# Side Chains on a SecA Surface: Notes on a Minibinder

The surface to be covered is a patch of helices and loops. Much of it is hydrophobic, but lysines and acidic residues sit among the greasy side chains, and some loop backbone is open to hydrogen bonds. It belongs to the preprotein translocase subunit SecA from Bacillaceae, the motor protein that helps drive other proteins across the bacterial membrane. The binder is an 81-residue minibinder with one helix and six strands.

Everything here is computed, not measured: a structure prediction model's view of the interface supplies both the poses and the verdict on each sequence change.

Target sequence: MLTKVKMLFSDSGREIKRLSKLVEKVNSLELKYEKMSDEELRYMTTLFKEELKKGKTIDDIKIEAFAAVREASKRVLGLRHYDVQLIGGFVLHEGSIAEMQTGEGKTLVATLPSYLHALEGKGVHIITANEYFVLSKIFR

Starting binder: MKVVEMTKSEFKELLDELAEEADSVEYEELDNDNTEIVTFSFKEGDLEVHIMVIKLPNGEYVVIYKGDEYGIFKVRIVEER

Modelled complex:
Amino acid sequence: MLTKVKMLFSDSGREIKRLSKLVEKVNSLELKYEKMSDEELRYMTTLFKEELKKGKTIDDIKIEAFAAVREASKRVLGLRHYDVQLIGGFVLHEGSIAEMQTGEGKTLVATLPSYLHALEGKGVHIITANEYFVLSKIFR
Amino acid sequence: MKVVEMTKSEFKELLDELAEEADSVEYEELDNDNTEIVTFSFKEGDLEVHIMVIKLPNGEYVVIYKGDEYGIFKVRIVEER
């Protein structure tokens, strides 16, 4: 079965190589964020917003932002994003799908781009209790 | 990104086989069925394998694989013969 899915891969996997490098960078920050107190973790939102005011884009901070969300999810829900969930988060971010959230489903993956887009003050809807609790940990 | 064309029935068969073999299946839904995410998890000894299927609003799907390596492809649904 898994072999059948693996046979669908392409040798021209430039897209997955790009995305996997982003995941590697997020994973490299895990110890940094684990050591933060709750107060330090919450303060990262202030720092990210300051960087945006200085001219950076949410694309420039997405790796650190995803690291922060994963740590908040671990603390609030006891759930650590898998590597595929980080990839999924980047895919949703690049498609701007996080701004289309209006349902009542539960989603761990969407917390990643939702936080990132919310830093700009855009109208990001909170669609689940889990998403709300994770985001509330990082926002005031 | 590699695009793989399948009929709806071929794709359903693939998802059914993944669900049958997976050790666990996690379902997430965004935006009233416009975006859905299913994650299939497999344990093969010490190796954890995850396959994530994202239904996009345009009706295409993205399939992401992580095991001993990464993989990604898009599925485009085509008409039955």

In the starting pose, binder Phe73 covers target Leu8 and Phe9, while binder Ile72 and Tyr70 lie against target Ile16. Binder Asp68 forms a salt bridge with target Lys6. At the other end, binder Glu28 hydrogen-bonds to target Thr107 and to the backbone of target Leu108 and Val109.

This design is the first incumbent. Each candidate is compared with the incumbent of its moment and replaces it only if it ranks higher. Try guessing each outcome from the heading.

## p.Thr35Ile, p.Tyr65Phe and p.Phe73Leu

This candidate, with substitutions on strands 3, 5 and 6, scores level with the incumbent, which stays. Thr35 rests on target Ile97; Ile35 has only a faint contact with target Leu92. Phe65 still covers target Lys6 and Phe9, and Leu73 still covers target Leu8 and Phe9. Probably the hydrophobic character kept at 65 and 73 matters more than the exact shape, though the three changes are not separated.

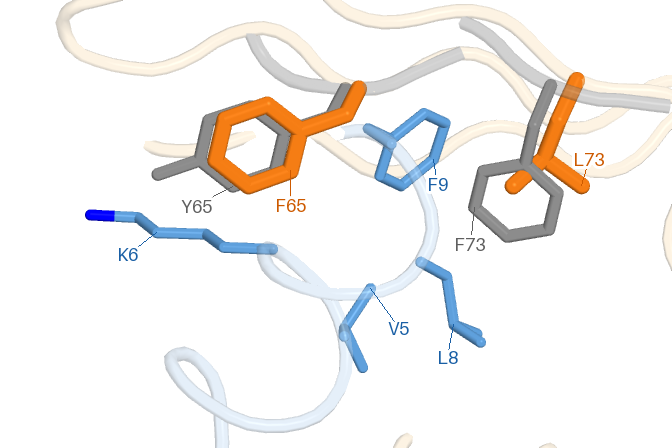
p.Tyr65Phe and p.Phe73Leu near target Val5, Lys6, Leu8 and Phe9, with old side chains gray, new ones orange and target residues blue. Only one of the repeated predictions is pictured each time, with dashes for its possible hydrogen bonds; a bond that most other predictions lack is treated as absent in the text.

## p.Glu21Lys, p.Glu28Tyr and p.Ile64Phe

Together, these three are strongly disfavored by the calculation, and the incumbent stays. Glu21, on the helix, touches target Met1; Glu28, on strand 2, holds the hydrogen bonds described above; Ile64, on strand 5, packs against target Val84 and Ile87. The model finds no dependable pose for the candidate, so no new contacts can be read. Losing the acidic Glu28 may contribute, but nothing here isolates it.

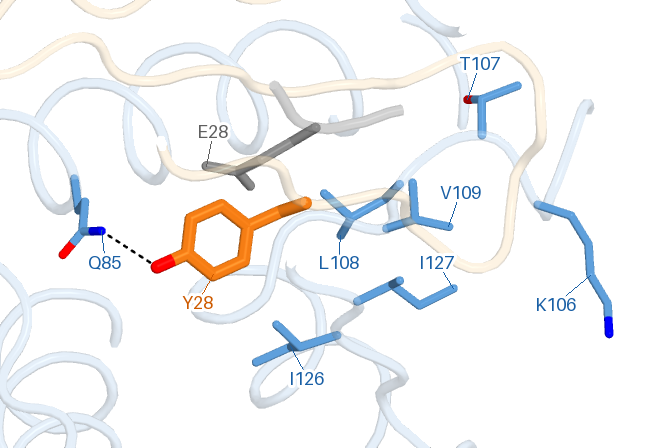
p.Glu28Tyr near target Gln85, Lys106, Thr107, Leu108, Val109, Ile126 and Ile127.

## p.Met52Tyr

The tyrosine candidate is predicted to bind better than the incumbent and replaces it. On strand 4, Met52 touches target Val84, Gln85 and Val109, whereas Tyr52 keeps only Val84. The whole pose shifts: binder Glu28 now meets target Tyr82 but gives up its hydrogen bonds to the backbone of target Leu108 and Val109. These contacts do not explain the gain.

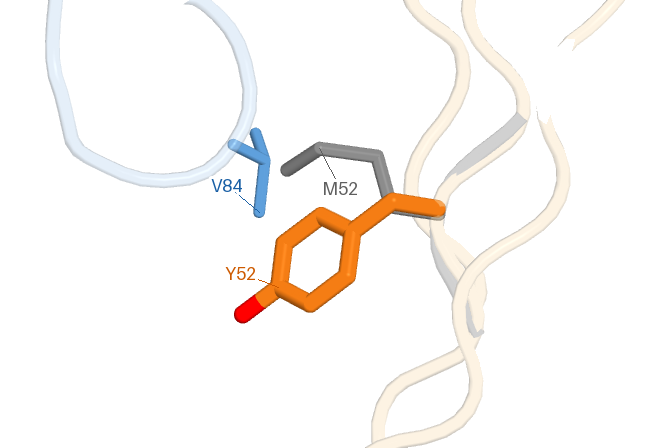
p.Met52Tyr near target Val84, with the old binder laid onto the new pose.

## p.Leu30Val

This substitution on strand 2 makes no clear difference to the score, and Leu30 stays. Leu30 packs on target Lys106, Thr107, Leu108 and Asn130; Val30 keeps all but Asn130. Both are hydrophobic, which likely accounts for the similar result, even though a salt bridge from binder Asp31 to target Lys106 disappears.

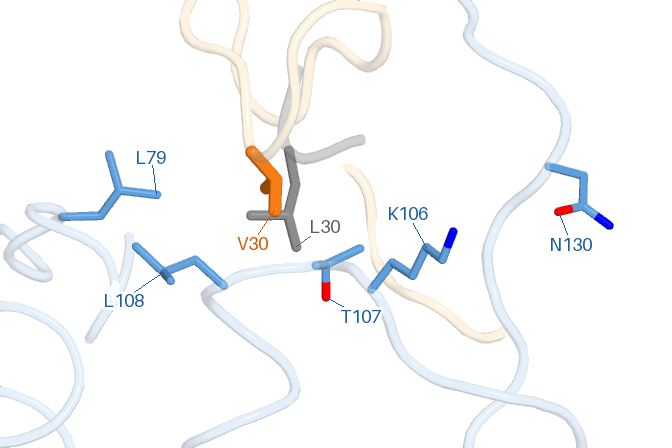
p.Leu30Val near target Leu79, Lys106, Thr107, Leu108 and Asn130.

## p.Glu36Val

Valine here is far inferior by the score, so Glu36 stays. In the incumbent's pose, this strand 3 side chain hydrogen-bonds to target Gln85 and to the backbone of target Leu108 and Val109. Valine's side chain cannot form hydrogen bonds, a likely reason for the drop. No trustworthy pose emerges for the candidate.

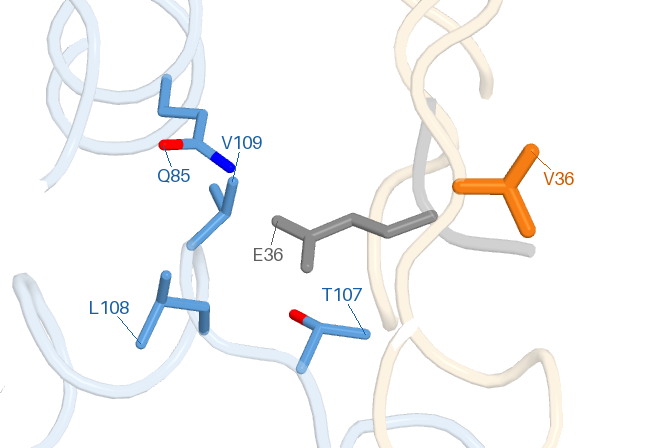
p.Glu36Val near target Gln85, Thr107, Leu108 and Val109.

## p.Ile72Gln

The glutamine candidate is predicted to bind much more weakly, and the incumbent holds. Ile72, on strand 6, packs on target Glu15 and Ile16, while its backbone hydrogen-bonds to target Ser12. Glutamine brings a polar side chain to a spot where isoleucine is greasy, which probably costs packing, but the model offers no reliable pose to confirm it.

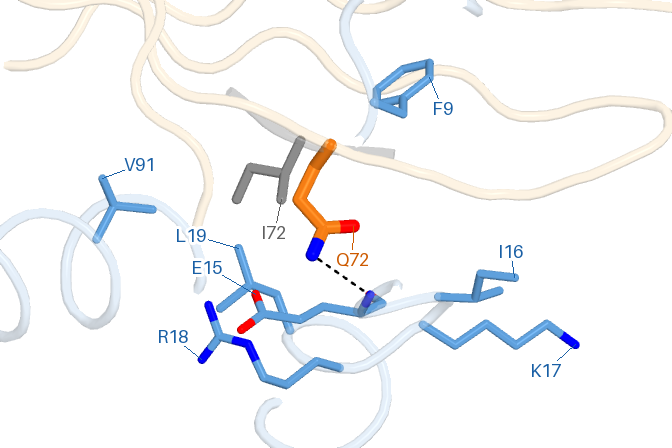
p.Ile72Gln near target Phe9, Glu15, Ile16, Lys17, Arg18, Leu19 and Val91.

## p.Glu36Thr

Threonine at 36 is disfavored by the calculation, though less severely than valine was, and Glu36 stays. Thr36 still touches target Thr107, but the hydrogen bonds to target Gln85 and to the backbone of target Leu108 and Val109 are gone. Threonine is polar but shorter and uncharged, so it may simply fail to replace glutamate's reach.

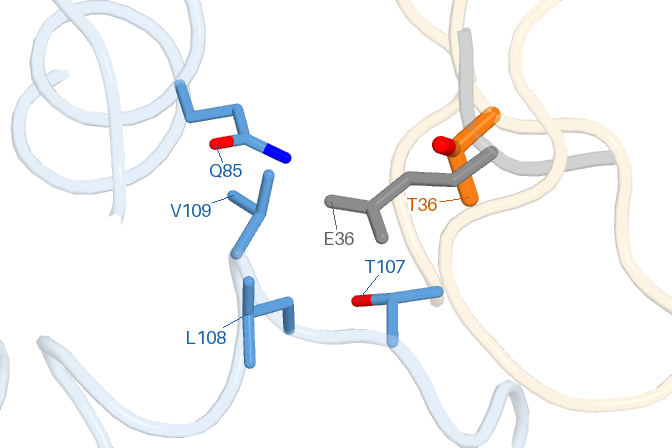
p.Glu36Thr near target Gln85, Thr107, Leu108 and Val109.

## p.Asp68Tyr

The score barely distinguishes this candidate from the incumbent, which keeps its place. Asp68, in the loop between strands 5 and 6, has a salt bridge with target Lys6; Tyr68 has no lasting contact with the target. Binder Glu44 picks up a salt bridge to the same lysine, which may compensate.

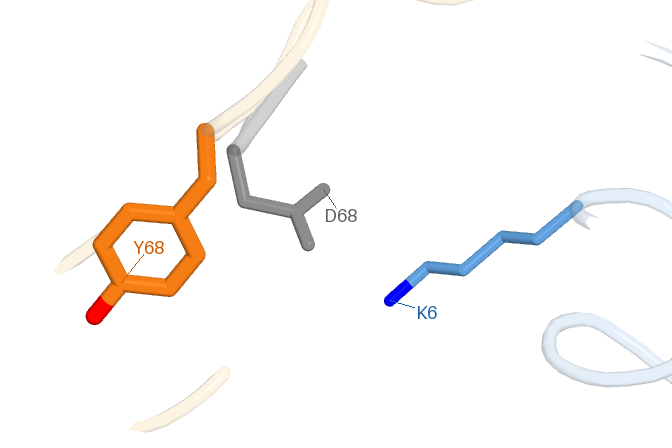
p.Asp68Tyr near target Lys6.

## p.Glu36Met, p.Asp68Asn and p.Tyr70Val

As a set, these are predicted to bind far worse, and none is carried forward. Met36 cannot make glutamate's hydrogen bonds, Asn68 lacks the charge to pair with target Lys6, and Val70 replaces a tyrosine that packs on target Ile16. The pose is again unreliable. The earlier losses at 36 make Met36 a suspect, but this trial cannot single it out.

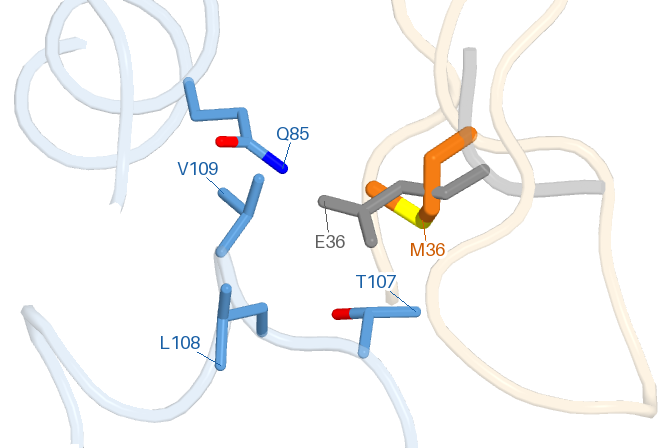
p.Glu36Met near target Gln85, Thr107, Leu108 and Val109.

## p.Val49Glu, p.Val63Ala and p.Tyr70Lys

This combination is superior by the score, and all three substitutions enter the new incumbent. Val49, on strand 4, has no lasting target contact; Glu49 forms a salt bridge with target Lys6. Ala63 still packs on target Phe9, and Lys70 still packs on target Ile16. The opposite charges at 49 and Lys6 may help, but the gain belongs to the set.

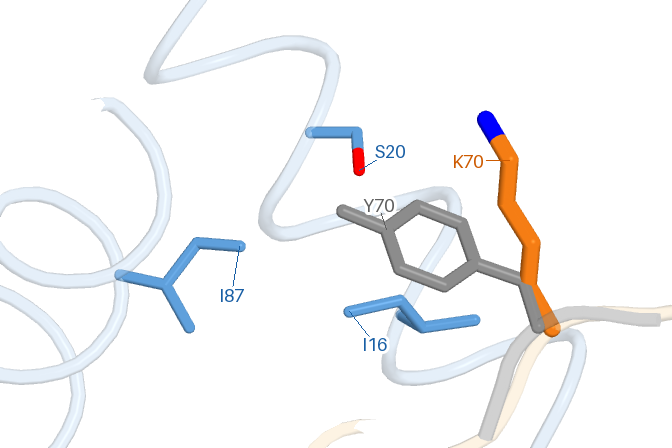
p.Tyr70Lys near target Ile16, Ser20 and Ile87.

## p.Gly71Ala

Alanine on strand 6 is predicted to bind more weakly, so Gly71 stays. The glycine only grazes target Phe9, Ser12 and Ile16, while Ala71 packs on Phe9. Elsewhere, the salt bridge from binder Glu49 to target Lys6 is lost, as is binder Phe42's contact with target Leu2. Even a methyl group may be too large here.

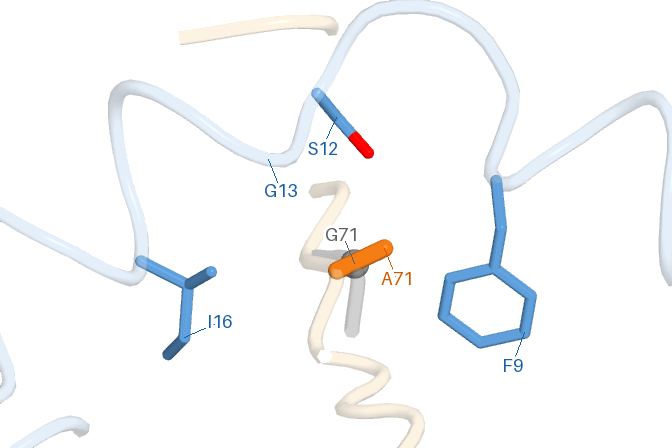
p.Gly71Ala near target Phe9, Ser12, Gly13 and Ile16.

## p.Met6Leu

Leucine leaves the score essentially unchanged, and the incumbent keeps Met6. This strand 1 residue has only a marginal contact with target Leu8, and Leu6 has none that lasts. With so little at stake in the interface, a flat result is unsurprising.

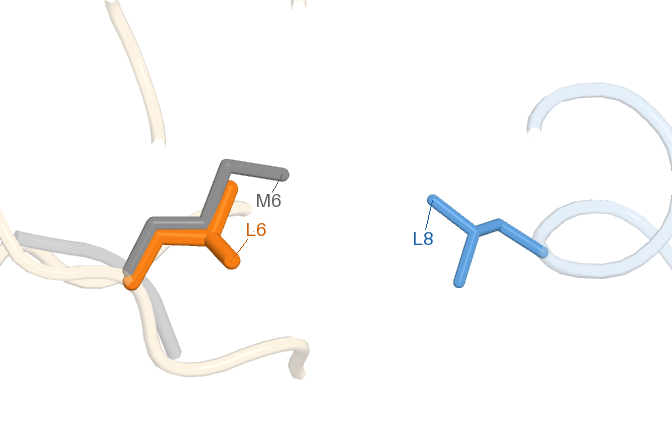
p.Met6Leu near target Leu8.

## p.Lys70Arg

Arginine on strand 6 ranks about even with lysine, which stays. Both side chains pack on target Ile16. Both are also long and positively charged, the likely reason that they are interchangeable here.

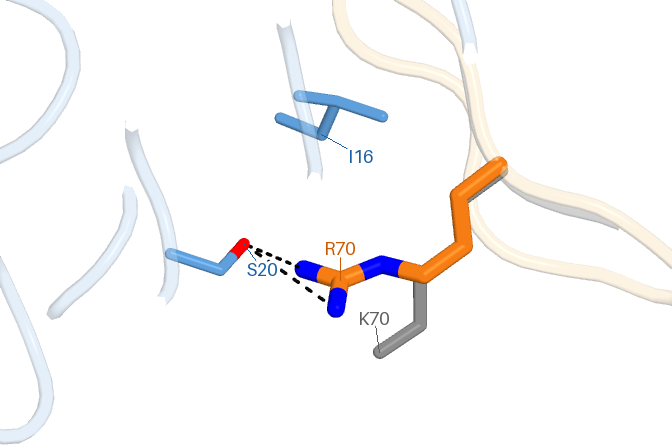
p.Lys70Arg near target Ile16 and Ser20.

## p.Tyr52Leu

The leucine candidate is favored by the calculation and becomes the incumbent. Leu52 touches target Val84 and Gln85, where Tyr52 has only Val84. The pose moves again: binder Glu26 gains a hydrogen bond to target Gln85, and Glu28 regains one to the backbone of target Leu108. The smaller side chain may permit this arrangement. Met, Tyr and Leu all reach Val84, so that contact alone cannot explain their ranking.

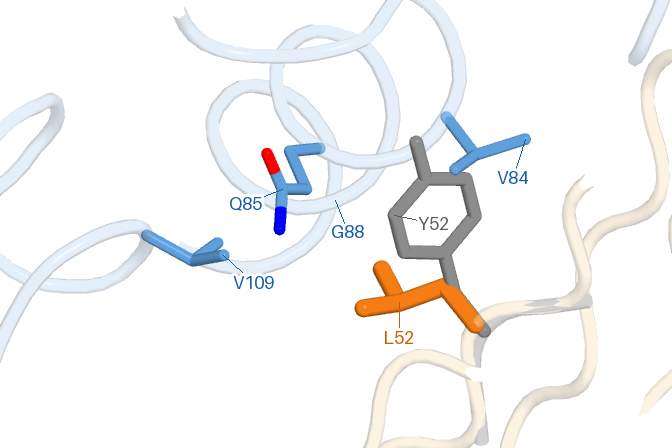
p.Tyr52Leu near target Val84, Gln85, Gly88 and Val109, with the old binder laid onto the new pose.

## p.Glu26Leu, p.His50Arg and p.Glu60Asp

This trio is far inferior by the score, and the incumbent remains. Leu26 cannot make Glu26's hydrogen bond to target Gln85. Arg50, on strand 4, still packs on target Tyr82 and Val84, as His50 does. Residue 60 has no lasting target contact either way. The pose shifts, and binder Glu28 loses its hydrogen bond to the backbone of target Ala110. The trio alone does not show which change is to blame.

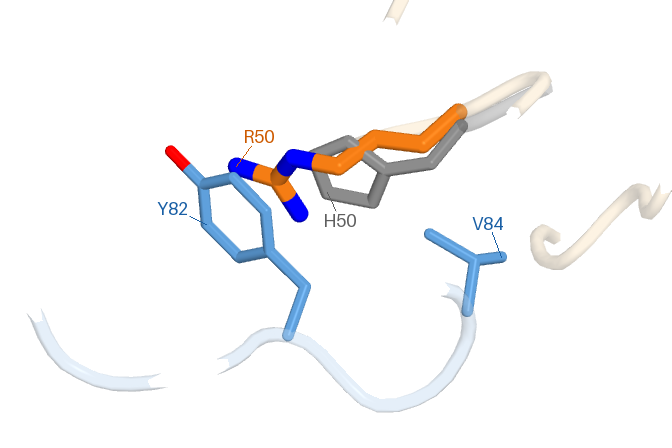
p.His50Arg near target Tyr82 and Val84.

## p.His50Arg

Tested alone, arginine is also predicted to bind much worse, and His50 stays. So this one change is enough for a large loss. Arg50 keeps both its target neighbors, but the hydrogen bonds from binder Glu26 to target Gln85 and from Glu28 to the backbone of target Ala110 vanish. Arginine's greater size and charge may disturb the surroundings.

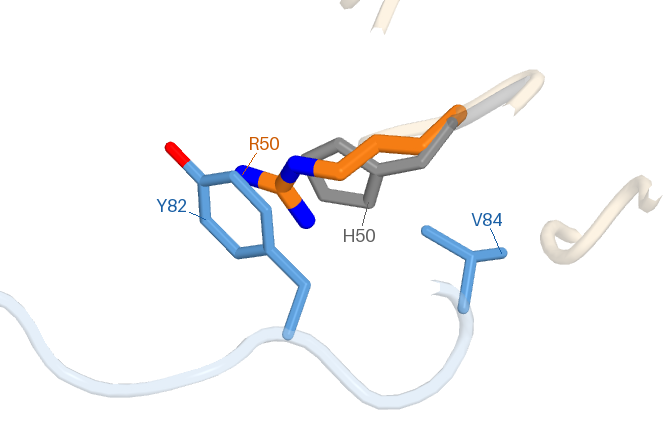
p.His50Arg, as a lone substitution, near target Tyr82 and Val84.

## p.Ile54Thr

Threonine is inferior by the score, and Ile54 stays. On strand 4, Ile54 packs on target Gly88, Val91 and Leu92; Thr54 retains only a weak touch on Leu92. A smaller, more polar side chain probably suits this greasy patch poorly. The pose also shifts, and the hydrogen bond from binder Glu26 to target Gln85 is lost.

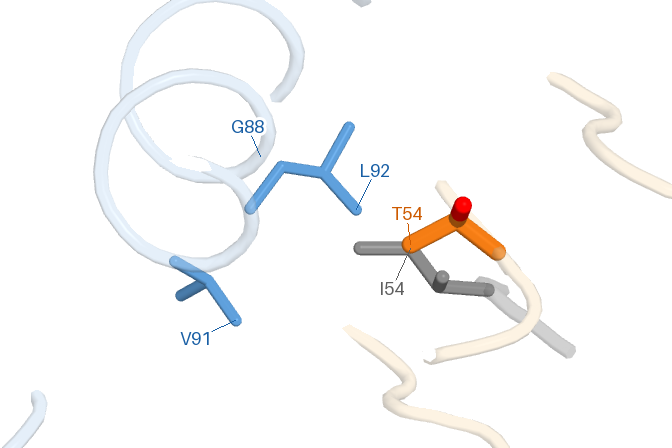
p.Ile54Thr near target Gly88, Val91 and Leu92.

## p.Met6Val

Valine brings no meaningful change in the score, and Met6 stays. Like leucine, Val6 has no lasting contact with the target. Small rearrangements elsewhere, including binder Lys2 losing a hydrogen bond to the backbone of target Ser10, leave the ranking level.

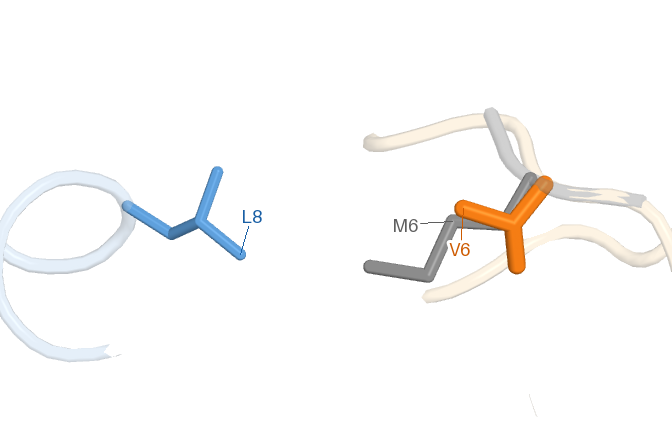
p.Met6Val near target Leu8.

## The overall best

The best design is the incumbent created by p.Tyr52Leu. Relative to the start, it carries p.Val49Glu, p.Met52Leu, p.Val63Ala and p.Tyr70Lys, and it is predicted to bind far better.

Best design: MKVVEMTKSEFKELLDELAEEADSVEYEELDNDNTEIVTFSFKEGDLEEHILVIKLPNGEYVAIYKGDEKGIFKVRIVEER

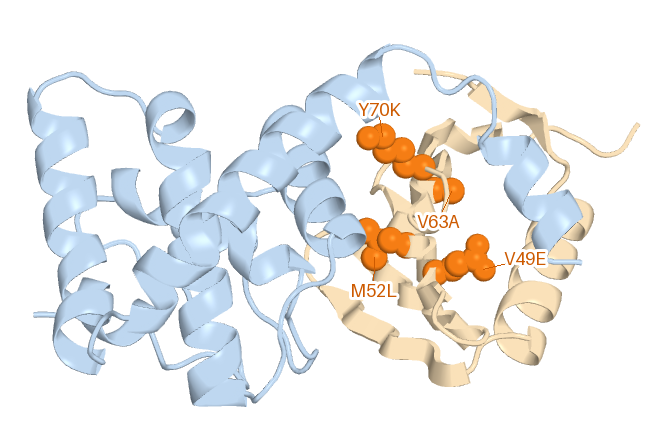
The whole final complex, with the target pale blue, the binder pale orange and side chains that differ from the start as orange spheres.

## What this target wants from a binder

The predictions favor hydrophobic side chains over the greasy patches: Ile54 against target Gly88, Val91 and Leu92, and Ile72 against target Glu15 and Ile16. Polar replacements there, threonine and glutamine, score worse. At 52, leucine ranks above tyrosine, and tyrosine above methionine, though the pose moves each time.

Near target Gln85 and the 107–110 stretch, they favor acidic side chains that accept hydrogen bonds. In the best design, Glu26 and Glu28 do this work. Glu36 did so in an earlier pose, where valine and threonine both scored worse; its role in the final pose is less clear.

Close to target Lys6, negative charge looks useful, but Asp68 alone is not essential, and Glu49 was tested only in company. At 70, lysine and arginine score alike. Keep His50 rather than arginine, and Gly71 rather than alanine. Position 6 tolerates several hydrophobic residues, so it offers little leverage.